# Fitting an antibody Fv to Bacillus MutT

The target is the Bacillus protein annotated as DNA mismatch repair protein MutT, or possibly one domain of it. The binder is an antibody Fv. Nothing here is tested at the bench: all structures and binding outcomes are model predictions.

Target sequence: MGYIEDMRQLVGNRPLILVGAHVIIINEKNELLLQLRSEKNIWCIPGGALECGESLEETAKREIYEETGLITEDLQFFHMFSGTDFFSIYPNGDQVYGVMAVYVCHHFHGSLQVDKQESKDLRFYSFDTLPETLAPQHKLILPLINGLTINKGCPAD

Starting design: VH: EVQLVESGGGLVQPGGSLRLSCAASGFIFSVMSFHWVRQAPGKGLEWVAYISVRRGETDYADSVKGRFTISADTSKNTAYLQMNSLRAEDTAVYYCAREARRRHFDYHRKIAYWGQGTLVTVSS VL: DIQMTQSPSSLSASVGDRVTITCRASQDINSFFAWYQQKPGKAPKLLIYSATSLQSGVPSRFSGSGSGTDFTLTISSLQPEDFATYYCQQNFGGRMTFGQGTKVEIK

Here is the predicted structure of the unmutated complex.
Amino acid sequence: MGYIEDMRQLVGNRPLILVGAHVIIINEKNELLLQLRSEKNIWCIPGGALECGESLEETAKREIYEETGLITEDLQFFHMFSGTDFFSIYPNGDQVYGVMAVYVCHHFHGSLQVDKQESKDLRFYSFDTLPETLAPQHKLILPLINGLTINKGCPAD
Amino acid sequence: EVQLVESGGGLVQPGGSLRLSCAASGFIFSVMSFHWVRQAPGKGLEWVAYISVRRGETDYADSVKGRFTISADTSKNTAYLQMNSLRAEDTAVYYCAREARRRHFDYHRKIAYWGQGTLVTVSS
Amino acid sequence: DIQMTQSPSSLSASVGDRVTITCRASQDINSFFAWYQQKPGKAPKLLIYSATSLQSGVPSRFSGSGSGTDFTLTISSLQPEDFATYYCQQNFGGRMTFGQGTKVEIK
């Protein structure tokens, strides 16, 4: 339903260039929010696909609400990722070159809501103790924050 | 655990009306998509209607279009199927079902979570 | 609407058998296709989505294959809990249709 579904009906498994937005949500303890996916026991940064008519900020806020129940304020653009490291082949043969916009958010409210049928957990992690089973593409994002800013004690952004 | 509970089924005469309810819990109702799927006694599955609560989009099988209306009330976490001008061939168990959320670039529509069903009988 | 034709309408098999069920769409539907299992008195259960992807919690003995118009559900080694009716379903273009069902019975 929507852009990606419509495009797949037209082009089948051929590569698509798709855009998503993800949010590094950081609490007062300087911990980031990760989501444990039921299917693969893989921790992910919450986010999702851009829909037609949305800005990337709108996508980010919508996807965070839909995945976590949190209402985000003041999103700060952090980085844009693309290229072969963000290429995926789905089990049905669908091919995607992802363009991933990443935002940082320090101001949010609401309570975490876990859809237990689809997500095992939503949890804040210290940057020093990130889970080993983090999604591969998401592993590429986090060292840019952690390796440069945390080692120097400098605030991110 | 039961997260979708249908109600409102029963016996009704041809030409009559009935409203089915699907009470939902355990997830954010306003961001989900719901289906009604029916099964006549001894027969196969037939898709009836769809609603995206977030987008307000609806669609219907040709067999019910113009007679049935799917709707949702976010204040009650409940989806509805208003059935008007009922016919004998509408006799079935009616299931409420929910799509799994699509994540990242996954577009796959999965009718993954189902209620137990409610029986509608249309007869003279 | 897109018609889905299942074969066979029923079959008899023993525990341990390899079972194959087929479904044909009246037009090319790419991979917009799913398999469901239903036991008497119960709601349907999703087995396979997107033609080949196994739903979470479904045993690995189930597999789906095909794209376009011809699709197959395979149960590699039939178990007692697999005796049920199986439905294929297309979701191409937003409207959905189910096949008529395949009943898998104990021989």
């Amino acid at each position: 339903m929507g852009y990606i579904e419509d495009m797949r009906q037209l082009v089948g498994n051929r590569p698509l260039i798709l855009v998503g937005a993800h949010v590094i949500i950081i609490n007062e303890k300087n911990e980031l929010l990760l989501q444990l996916r039921s299917e693969k026991n893989i921790w992910c940064i919450p986010g999702g696909a851009l829909e037609c008519g949305e800005s990337l900020e709108e996508t980010a806020k919508r996807e965070i609400y839909e995945e976590t129940g949190l209402i985000t304020e003041d999103l700060q653009f952090f980085h844009m990722f693309s290229g072969t490291d963000f290429f995926s082949i789905y089990p049905n043969g669908d091919q995607v070159y992802g363009v991933m916009a990443v935002y940082v958010c320090h101001h949010f409210h609401g309570s975490l809501q876990v859809d237990k049928q689809e997500s095992k957990d939503l949890r804040f992690y210290s940057f020093d103790t990130l889970p080993e089973t983090l999604a591969p593409q998401h592993k590429l994002i986090l060292p840019l924050i952690n390796g440069l800013t945390i080692n120097k004690g400098c605030p991110a952004d | 655990e039961v997260q979708l509970v249908e109600s409102g089924g029963g016996l009704v005469q041809p030409g009559g009306s009935l409203r089915l309810s699907c009470a939902a819990s355990g997830f954010i109702f306003s961001v989900m998509s719901f289906h009604w799927v029916r099964q006549a006694p001894g027969k196969g599955l037939e898709w009836v209607a769809y609603i995206s609560v977030r987008r307000g989009e609806t669609d219907y099988a040709d067999s019910v279009k113009g007679r049935f209306t799917i709707s949702a009330d976010t204040s009650k976490n409940t989806a509805y199927l208003q059935m008007n001008s009922l016919r004998a061939e509408d006799t079935a168990v009616y299931y409420c079902a929910r799509e799994a959320r699509r994540r990242h670039f996954d577009y796959h529509r999965k009718i993954a979570y189902w209620g137990q069903g409610t029986l509608v009988t249309v007869s003279s | 609407d897109i018609q889905m034709t299942q074969s066979p309408s029923s079959l008899s098999a023993s525990v341990g058998d390899r079972v194959t069920i087929t479904c044909r769409a009246s037009q090319d539907i790419n991979s917009f296709f799913a398999w469901y299992q239903q036991k008497p008195g119960k709601a349907p259960k999703l087995l396979i989505y997107s033609a080949t992807s196994l739903q979470s919690g479904v045993p690995s003995r189930f597999s789906g294959s095909g794209s376009g118009t011809d699709f197959t559900l395979t149960i590699s080694s039939l178990q007692p809990e697999d005796f049920a009716t199986y439905y294929c379903q297309q979701n191409f273009g937003g409207r959905m249709t189910f096949g008529q069902g395949t009943k898998v019975e104990i021989k």

The site includes an N-terminal helix (I4, E5, R8, Q9), an acidic helix (E63, E66, E67), a largely hydrophobic strand surface (L18, V19, V96) and a loop bearing D115, Q117 and E118. Binder residues are labelled VH or VL and numbered sequentially along each chain, without an antibody numbering scheme. Unlabelled residues are the target's. Each mutant is made from the running best, initially the starting design.

## CDR-H2 and the edges of the site

Problem: How is the mutant with VH E57M and VH H108Q predicted to bind compared with the running best?

Solution: More weakly. VH 57 grazes M1 with either side chain, while VH 108 trades faint contact with Y90, N92 and D94 for faint contact with E39. The cost may lie elsewhere, since VH R98 loses its salt bridge to E118 and VH R103 its bridge to E67.

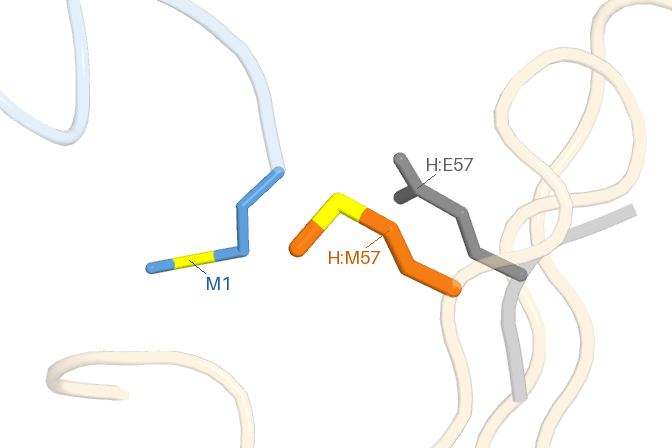
VH E57M beside target M1, with the old side chain gray, the new one orange and target residues blue. Each close-up shows one of several predicted models, with close polar atoms joined by dashes; the text counts only contacts that most of the models share.

Problem: Is VH G26R with VL S53R an upgrade?

Solution: No, the model calls it a sidegrade, so neither mutation is kept. VL R53 rests against P91, which the serine only brushes, but VH R26 finds no lasting partner. Adding positive charge near an acidic target is evidently not enough.

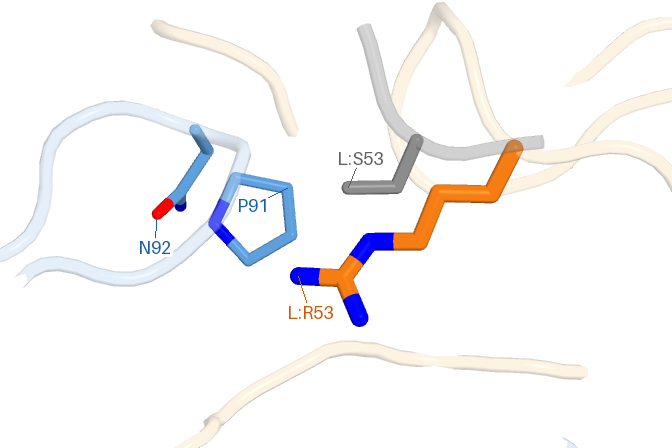
VL S53R near target P91 and N92.

Problem: Is the mutant with VH E57V and VL Y49N expected to bind worse?

Solution: Yes, far worse. The faint contacts of VH E57 with M1 and VL Y49 with E39 vanish. Such small losses do not explain so large a drop.

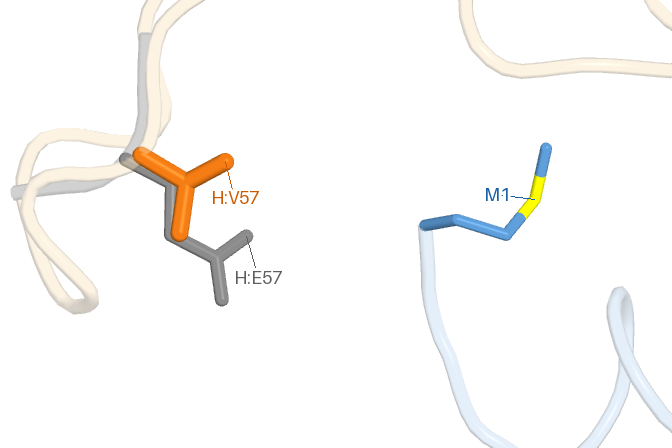
VH E57V near target M1.

Problem: Describe the predicted binding of the mutant with VH R55Q, VH D106T and VH R109Q.

Solution: It is weaker than that of the running best. VH T106 settles against Y90 and hydrogen-bonds to N92 and D94. However, the glutamines give up the salt bridge from VH R55 to E51 and the packing of VH R109 on E5. Removing arginines that face glutamates probably outweighs the gain.

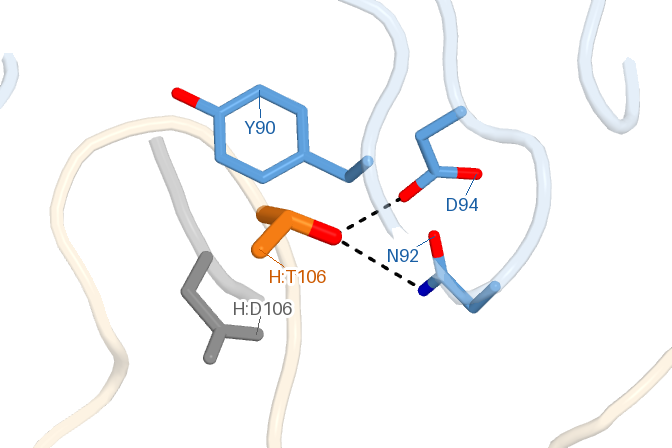
VH D106T with target Y90, N92 and D94.

## The acidic helix and the Q117 loop

Problem: Is VH I28A with VH Y113V an upgrade?

Solution: No, a predicted downgrade. VH A28 cannot reach Y65 and Q113 as the isoleucine does. VH V113 still touches Q117, but loses the tyrosine's hydrogen bond to that residue's backbone and its packing on E118. Either shortening could be responsible.

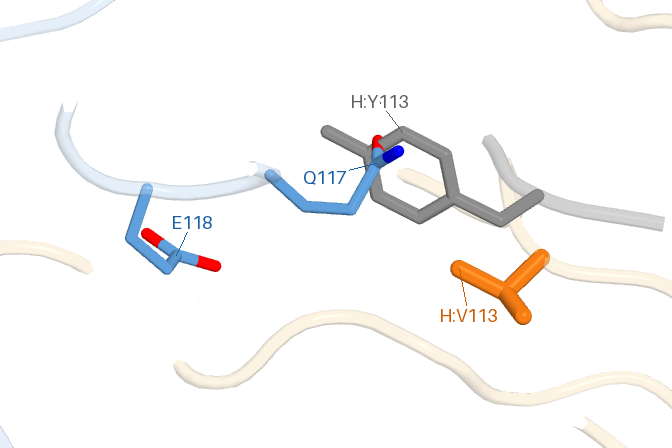
VH Y113V with target Q117 and E118.

Problem: Is the mutant with VH R101P and VH D106S expected to bind worse?

Solution: Yes, by a wide margin. VH R101 forms salt bridges with E63, E66 and E67, and its backbone hydrogen-bonds to E118. Proline, lacking both a charge and a backbone NH, keeps none of this. That is the likely cause, and the new packing of VH S106 on Y90 does not compensate.

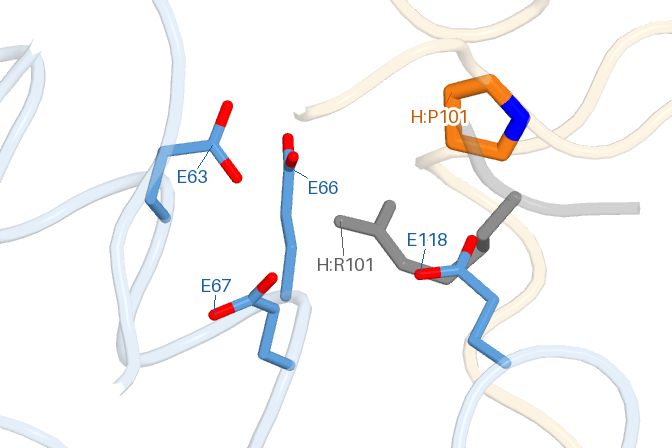
VH R101P with target E63, E66, E67 and E118.

Problem: How is the mutant with VH I28L and VH R102E predicted to bind?

Solution: More weakly than the running best. VH L28 keeps Y65 and exchanges Q113 for E66. VH 102 hardly touches the target either way, but a glutamate may be unwelcome on so acidic a surface. VH Y107 also slips off R8 and D94.

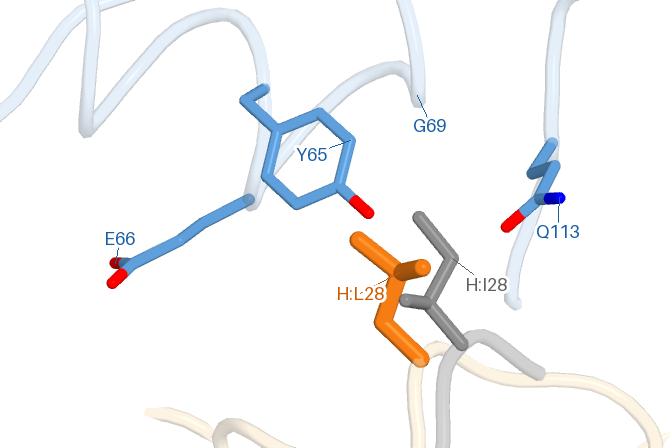
VH I28L with target Y65, E66, G69 and Q113.

Problem: Is VH V31T with VL T52V an upgrade?

Solution: Yes, a predicted upgrade, and it becomes the running best. VH T31 keeps E66 while letting go of Y65, and VL V52 turns a glancing contact with P91 and N92 into proper packing. Both swaps preserve shape and alter polarity. Plausibly a hydroxyl suits the glutamate and a methyl suits the proline, though their shares cannot be separated.

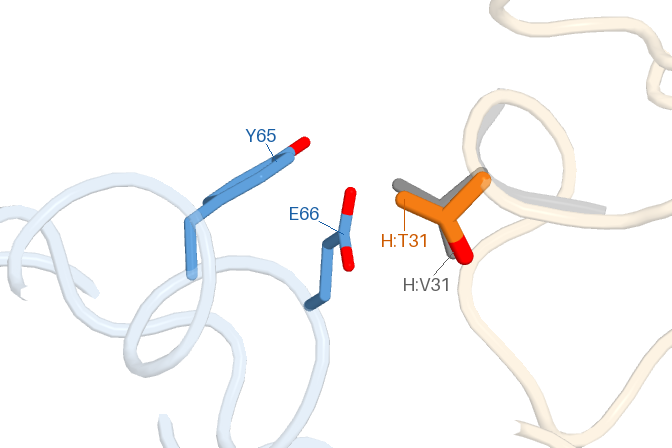
VH V31T with target Y65 and E66.

## Aromatic contacts, CDR-H1 and CDR-L1

Problem: Is the mutant with VH R54M, VH Y107H and VH Y113T expected to bind worse?

Solution: No, about equally, so the running best stands. VH M54 loses a salt bridge to E51 but escapes the like charge of R62. VH H107 abandons the tyrosine's packing on I4, L18, Y90 and V96 and its hydrogen bonds to R8 and D94. VH T113 hydrogen-bonds to Q117 but leaves E118. VH H104 picks up R37, yet the contacts do not really explain why so much loss is tolerated.

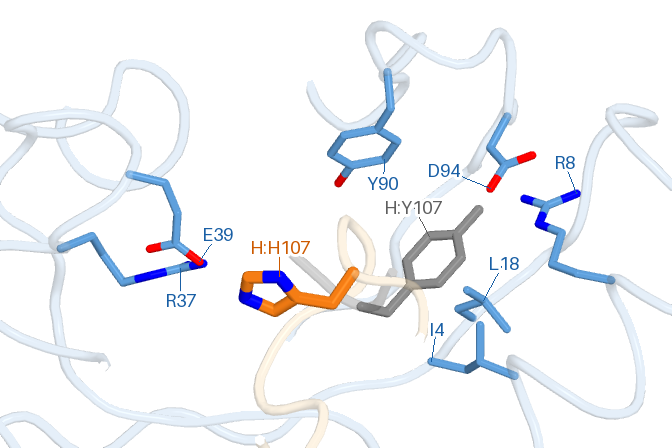
VH Y107H with target residues including I4, R8, L18, Y90 and D94.

Problem: Describe the predicted binding of the mutant with VH M32R and VL N30L.

Solution: It is tighter, and both mutations join the running best. VH R32 forms a salt bridge with D115, which the methionine only skims. VL L30 packs against Q9, where the asparagine sits loosely. Charge pairing and a closer fit may both contribute.

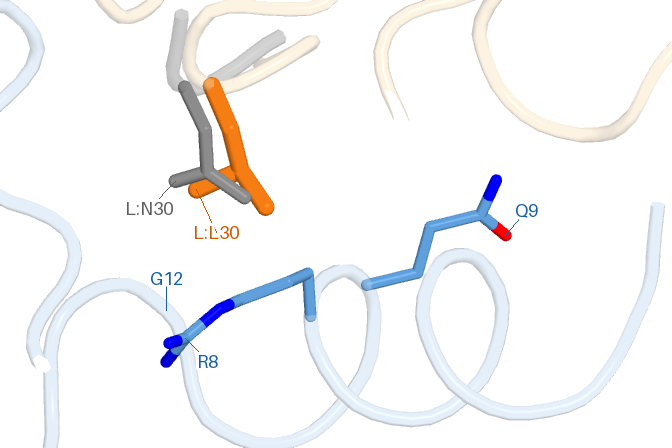
VL N30L with target R8, Q9 and G12.

Problem: Is VH T31Y with VH Y107M an upgrade?

Solution: No, the prediction is a downgrade. VH M107 gives up the tyrosine's hydrogen bonds to N92 and D94 and its packing along the N-terminal helix. VH Y31 shifts from Y65 toward R62, and neighbouring VH R32 leaves D115 for E66. Since histidine at VH 107 is tolerated in an earlier mutant, bulk at VH 31 may be the larger problem.

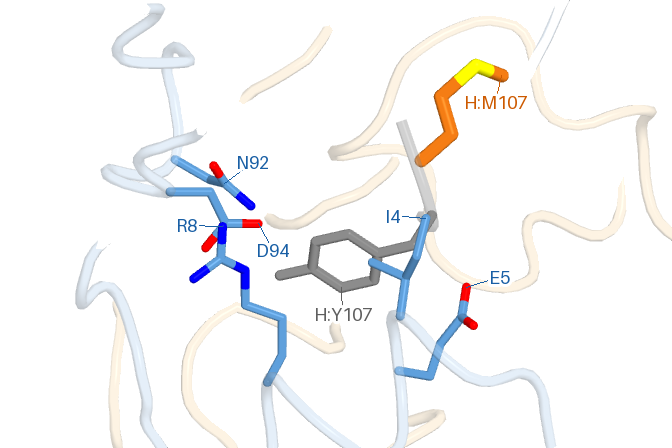
VH Y107M with target I4, E5, R8, N92 and D94.

Problem: Is the mutant with VH A100Y and VH Y113H expected to bind worse?

Solution: Yes, worse. VH Y100 gains packing on E118, while VH H113 loses it and holds only Q117. The salt bridges from VH R98 to E118 and VH R101 to E63 disappear, suggesting that the new ring at VH 100 crowds the charged network.

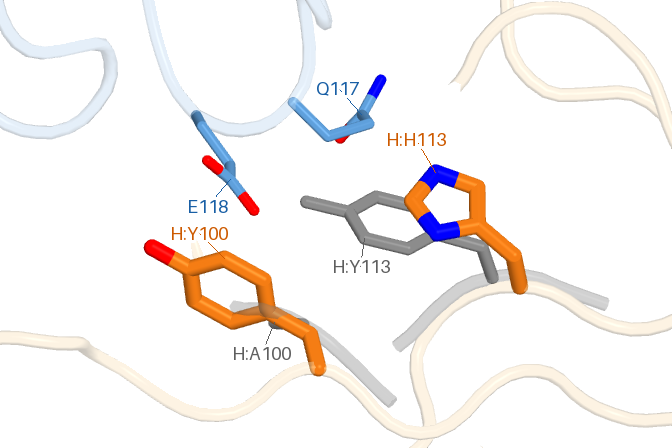
VH Y113H and VH A100Y with target Q117 and E118.

## The glutamate cluster and the N-terminal helix

Problem: How is the mutant with VH R101K, VH H104G and VL F92Y predicted to bind?

Solution: More tightly, so it takes over as the running best. VH K101 preserves the arginine's salt bridges to E63, E66 and E67, and VL Y92 packs on Q9 as the phenylalanine does. VH G104 gives up the histidine's contact with H22, and VH Q3 gains a hydrogen bond to D115. Glycine might let the loop relax, but the contacts offer no clear reason for the gain.

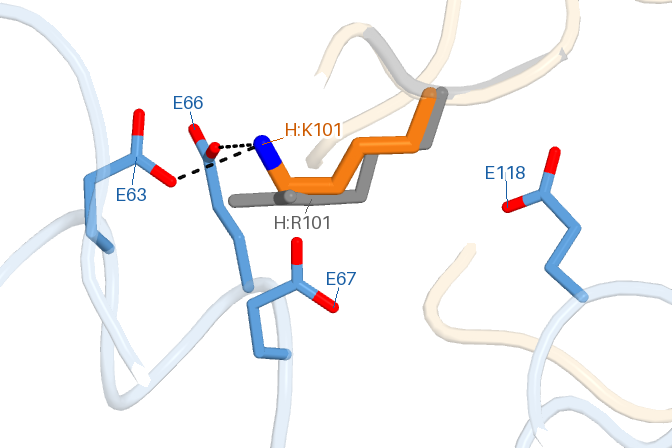
VH R101K with target E63, E66, E67 and E118.

Problem: Is the combination of VH F27R, VH K101H and VH R109H an upgrade?

Solution: No, a computed downgrade. VH R27 leaves D115 and hydrogen-bonds to the backbone of Y65, E66 and Q113. VH H109 swaps packing on E5 for a backbone hydrogen bond. VH H101, shorter and mostly neutral, replaces its salt bridges with hydrogen bonds to E63 and E66. Alongside the proline and lysine mutants, this suggests that VH 101 needs a full positive charge.

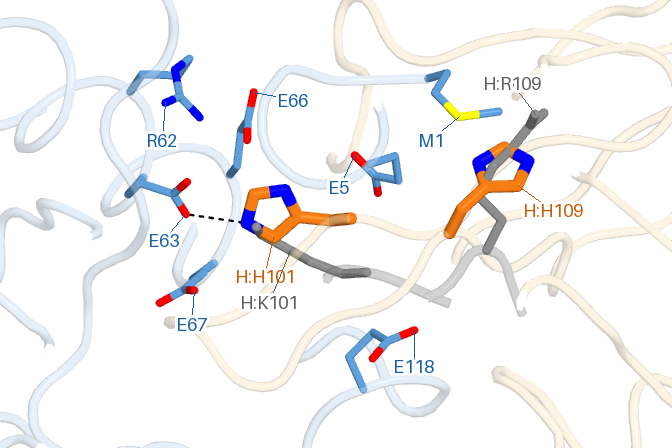
VH K101H and VH R109H with target residues including E5, E63, E66, E67 and E118.

Problem: Is the mutant with VH R54S, VH R55M and VL F32Y expected to bind worse?

Solution: Yes, it is. Both VH positions lose touch with the target, ending their salt bridges to E51 and that of VH R54 to E66. VL Y32 keeps R8 but not E5 or Q9. Replacing VH R54 is tolerated in an earlier mutant, so VH 55 and VL 32 are the stronger suspects.

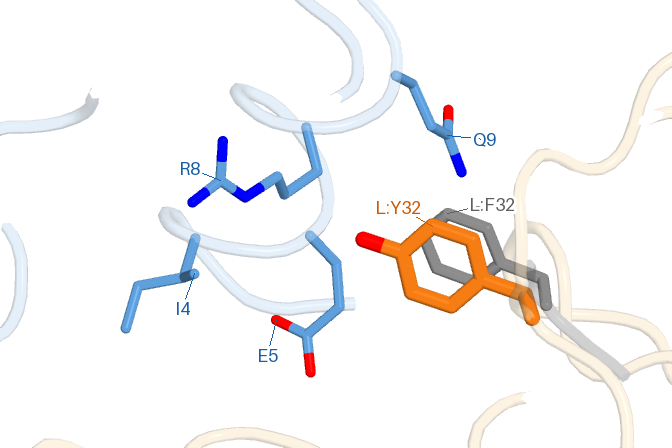
VL F32Y with target I4, E5, R8 and Q9.

Problem: Describe the predicted binding of the mutant with VH T31Y and VL F32V.

Solution: It is far weaker than that of the running best. VH Y31 keeps Y65 and E66 and adds R62, but VH F27 and VH Q3 lose D115. VL V32 no longer reaches E5, R8 or Q9. Losing that ring against the helix probably hurts, although both mutants carrying VH T31Y fare poorly.

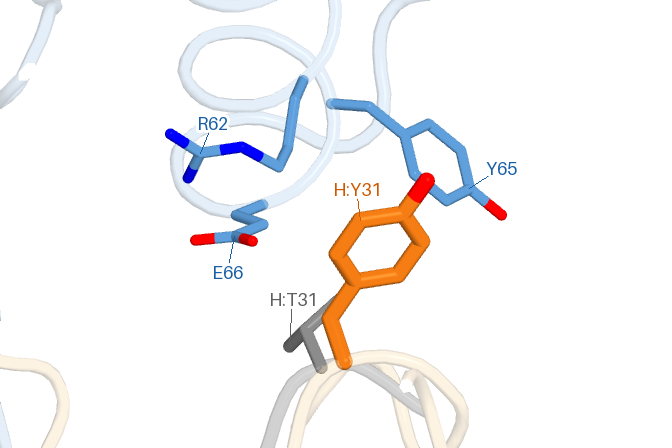
VH T31Y with target R62, Y65 and E66.

## What MutT wants from a binder

The overall best carries VH V31T, VH M32R, VH R101K, VH H104G, VL N30L, VL T52V and VL F92Y. It is predicted to bind far better than the starting design, and its interface is modelled with confidence.

Final design: VH: EVQLVESGGGLVQPGGSLRLSCAASGFIFSTRSFHWVRQAPGKGLEWVAYISVRRGETDYADSVKGRFTISADTSKNTAYLQMNSLRAEDTAVYYCAREAKRRGFDYHRKIAYWGQGTLVTVSS VL: DIQMTQSPSSLSASVGDRVTITCRASQDILSFFAWYQQKPGKAPKLLIYSAVSLQSGVPSRFSGSGSGTDFTLTISSLQPEDFATYYCQQNYGGRMTFGQGTKVEIK

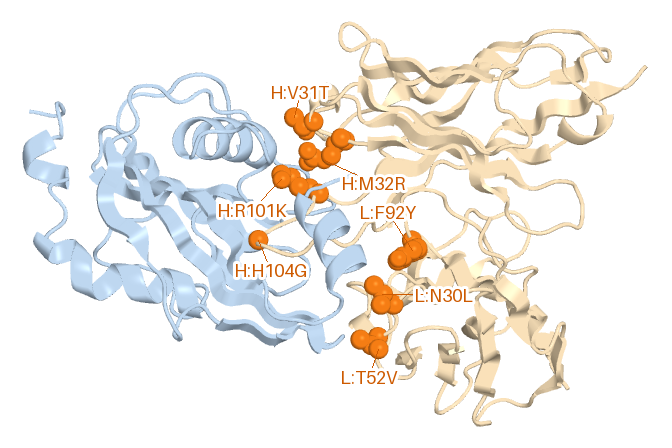
The final complex, with the target pale blue, the binder pale orange and side chains that differ from the start as orange spheres.

The predictions favor long, positive side chains that reach acidic partners: lysine or arginine at VH 101 for E63, E66 and E67, and arginines at VH 32 and VH 98 for D115 and E118, at VH 103 for E67 and E118, and at VH 55 for E51.

They also favor close packing around these charges. VH F105, never mutated here, covers the hydrophobic strand surface. VL F32 and VL L30 lie on the N-terminal helix, VL V52 on P91, and VH I28 and the small VH T31 on Y65 and E66. Tyrosines at VH 107 and VH 113 combine packing with hydrogen bonds, though one mutant replaces both without a net predicted loss.

Because every mutant combines changes, blame is inferred. The predictions argue against removing the charge at VH 101 or VH 55, adding an acid at VH 102, placing bulky rings at VH 31 or VH 100, and replacing VL F32, especially with a small side chain.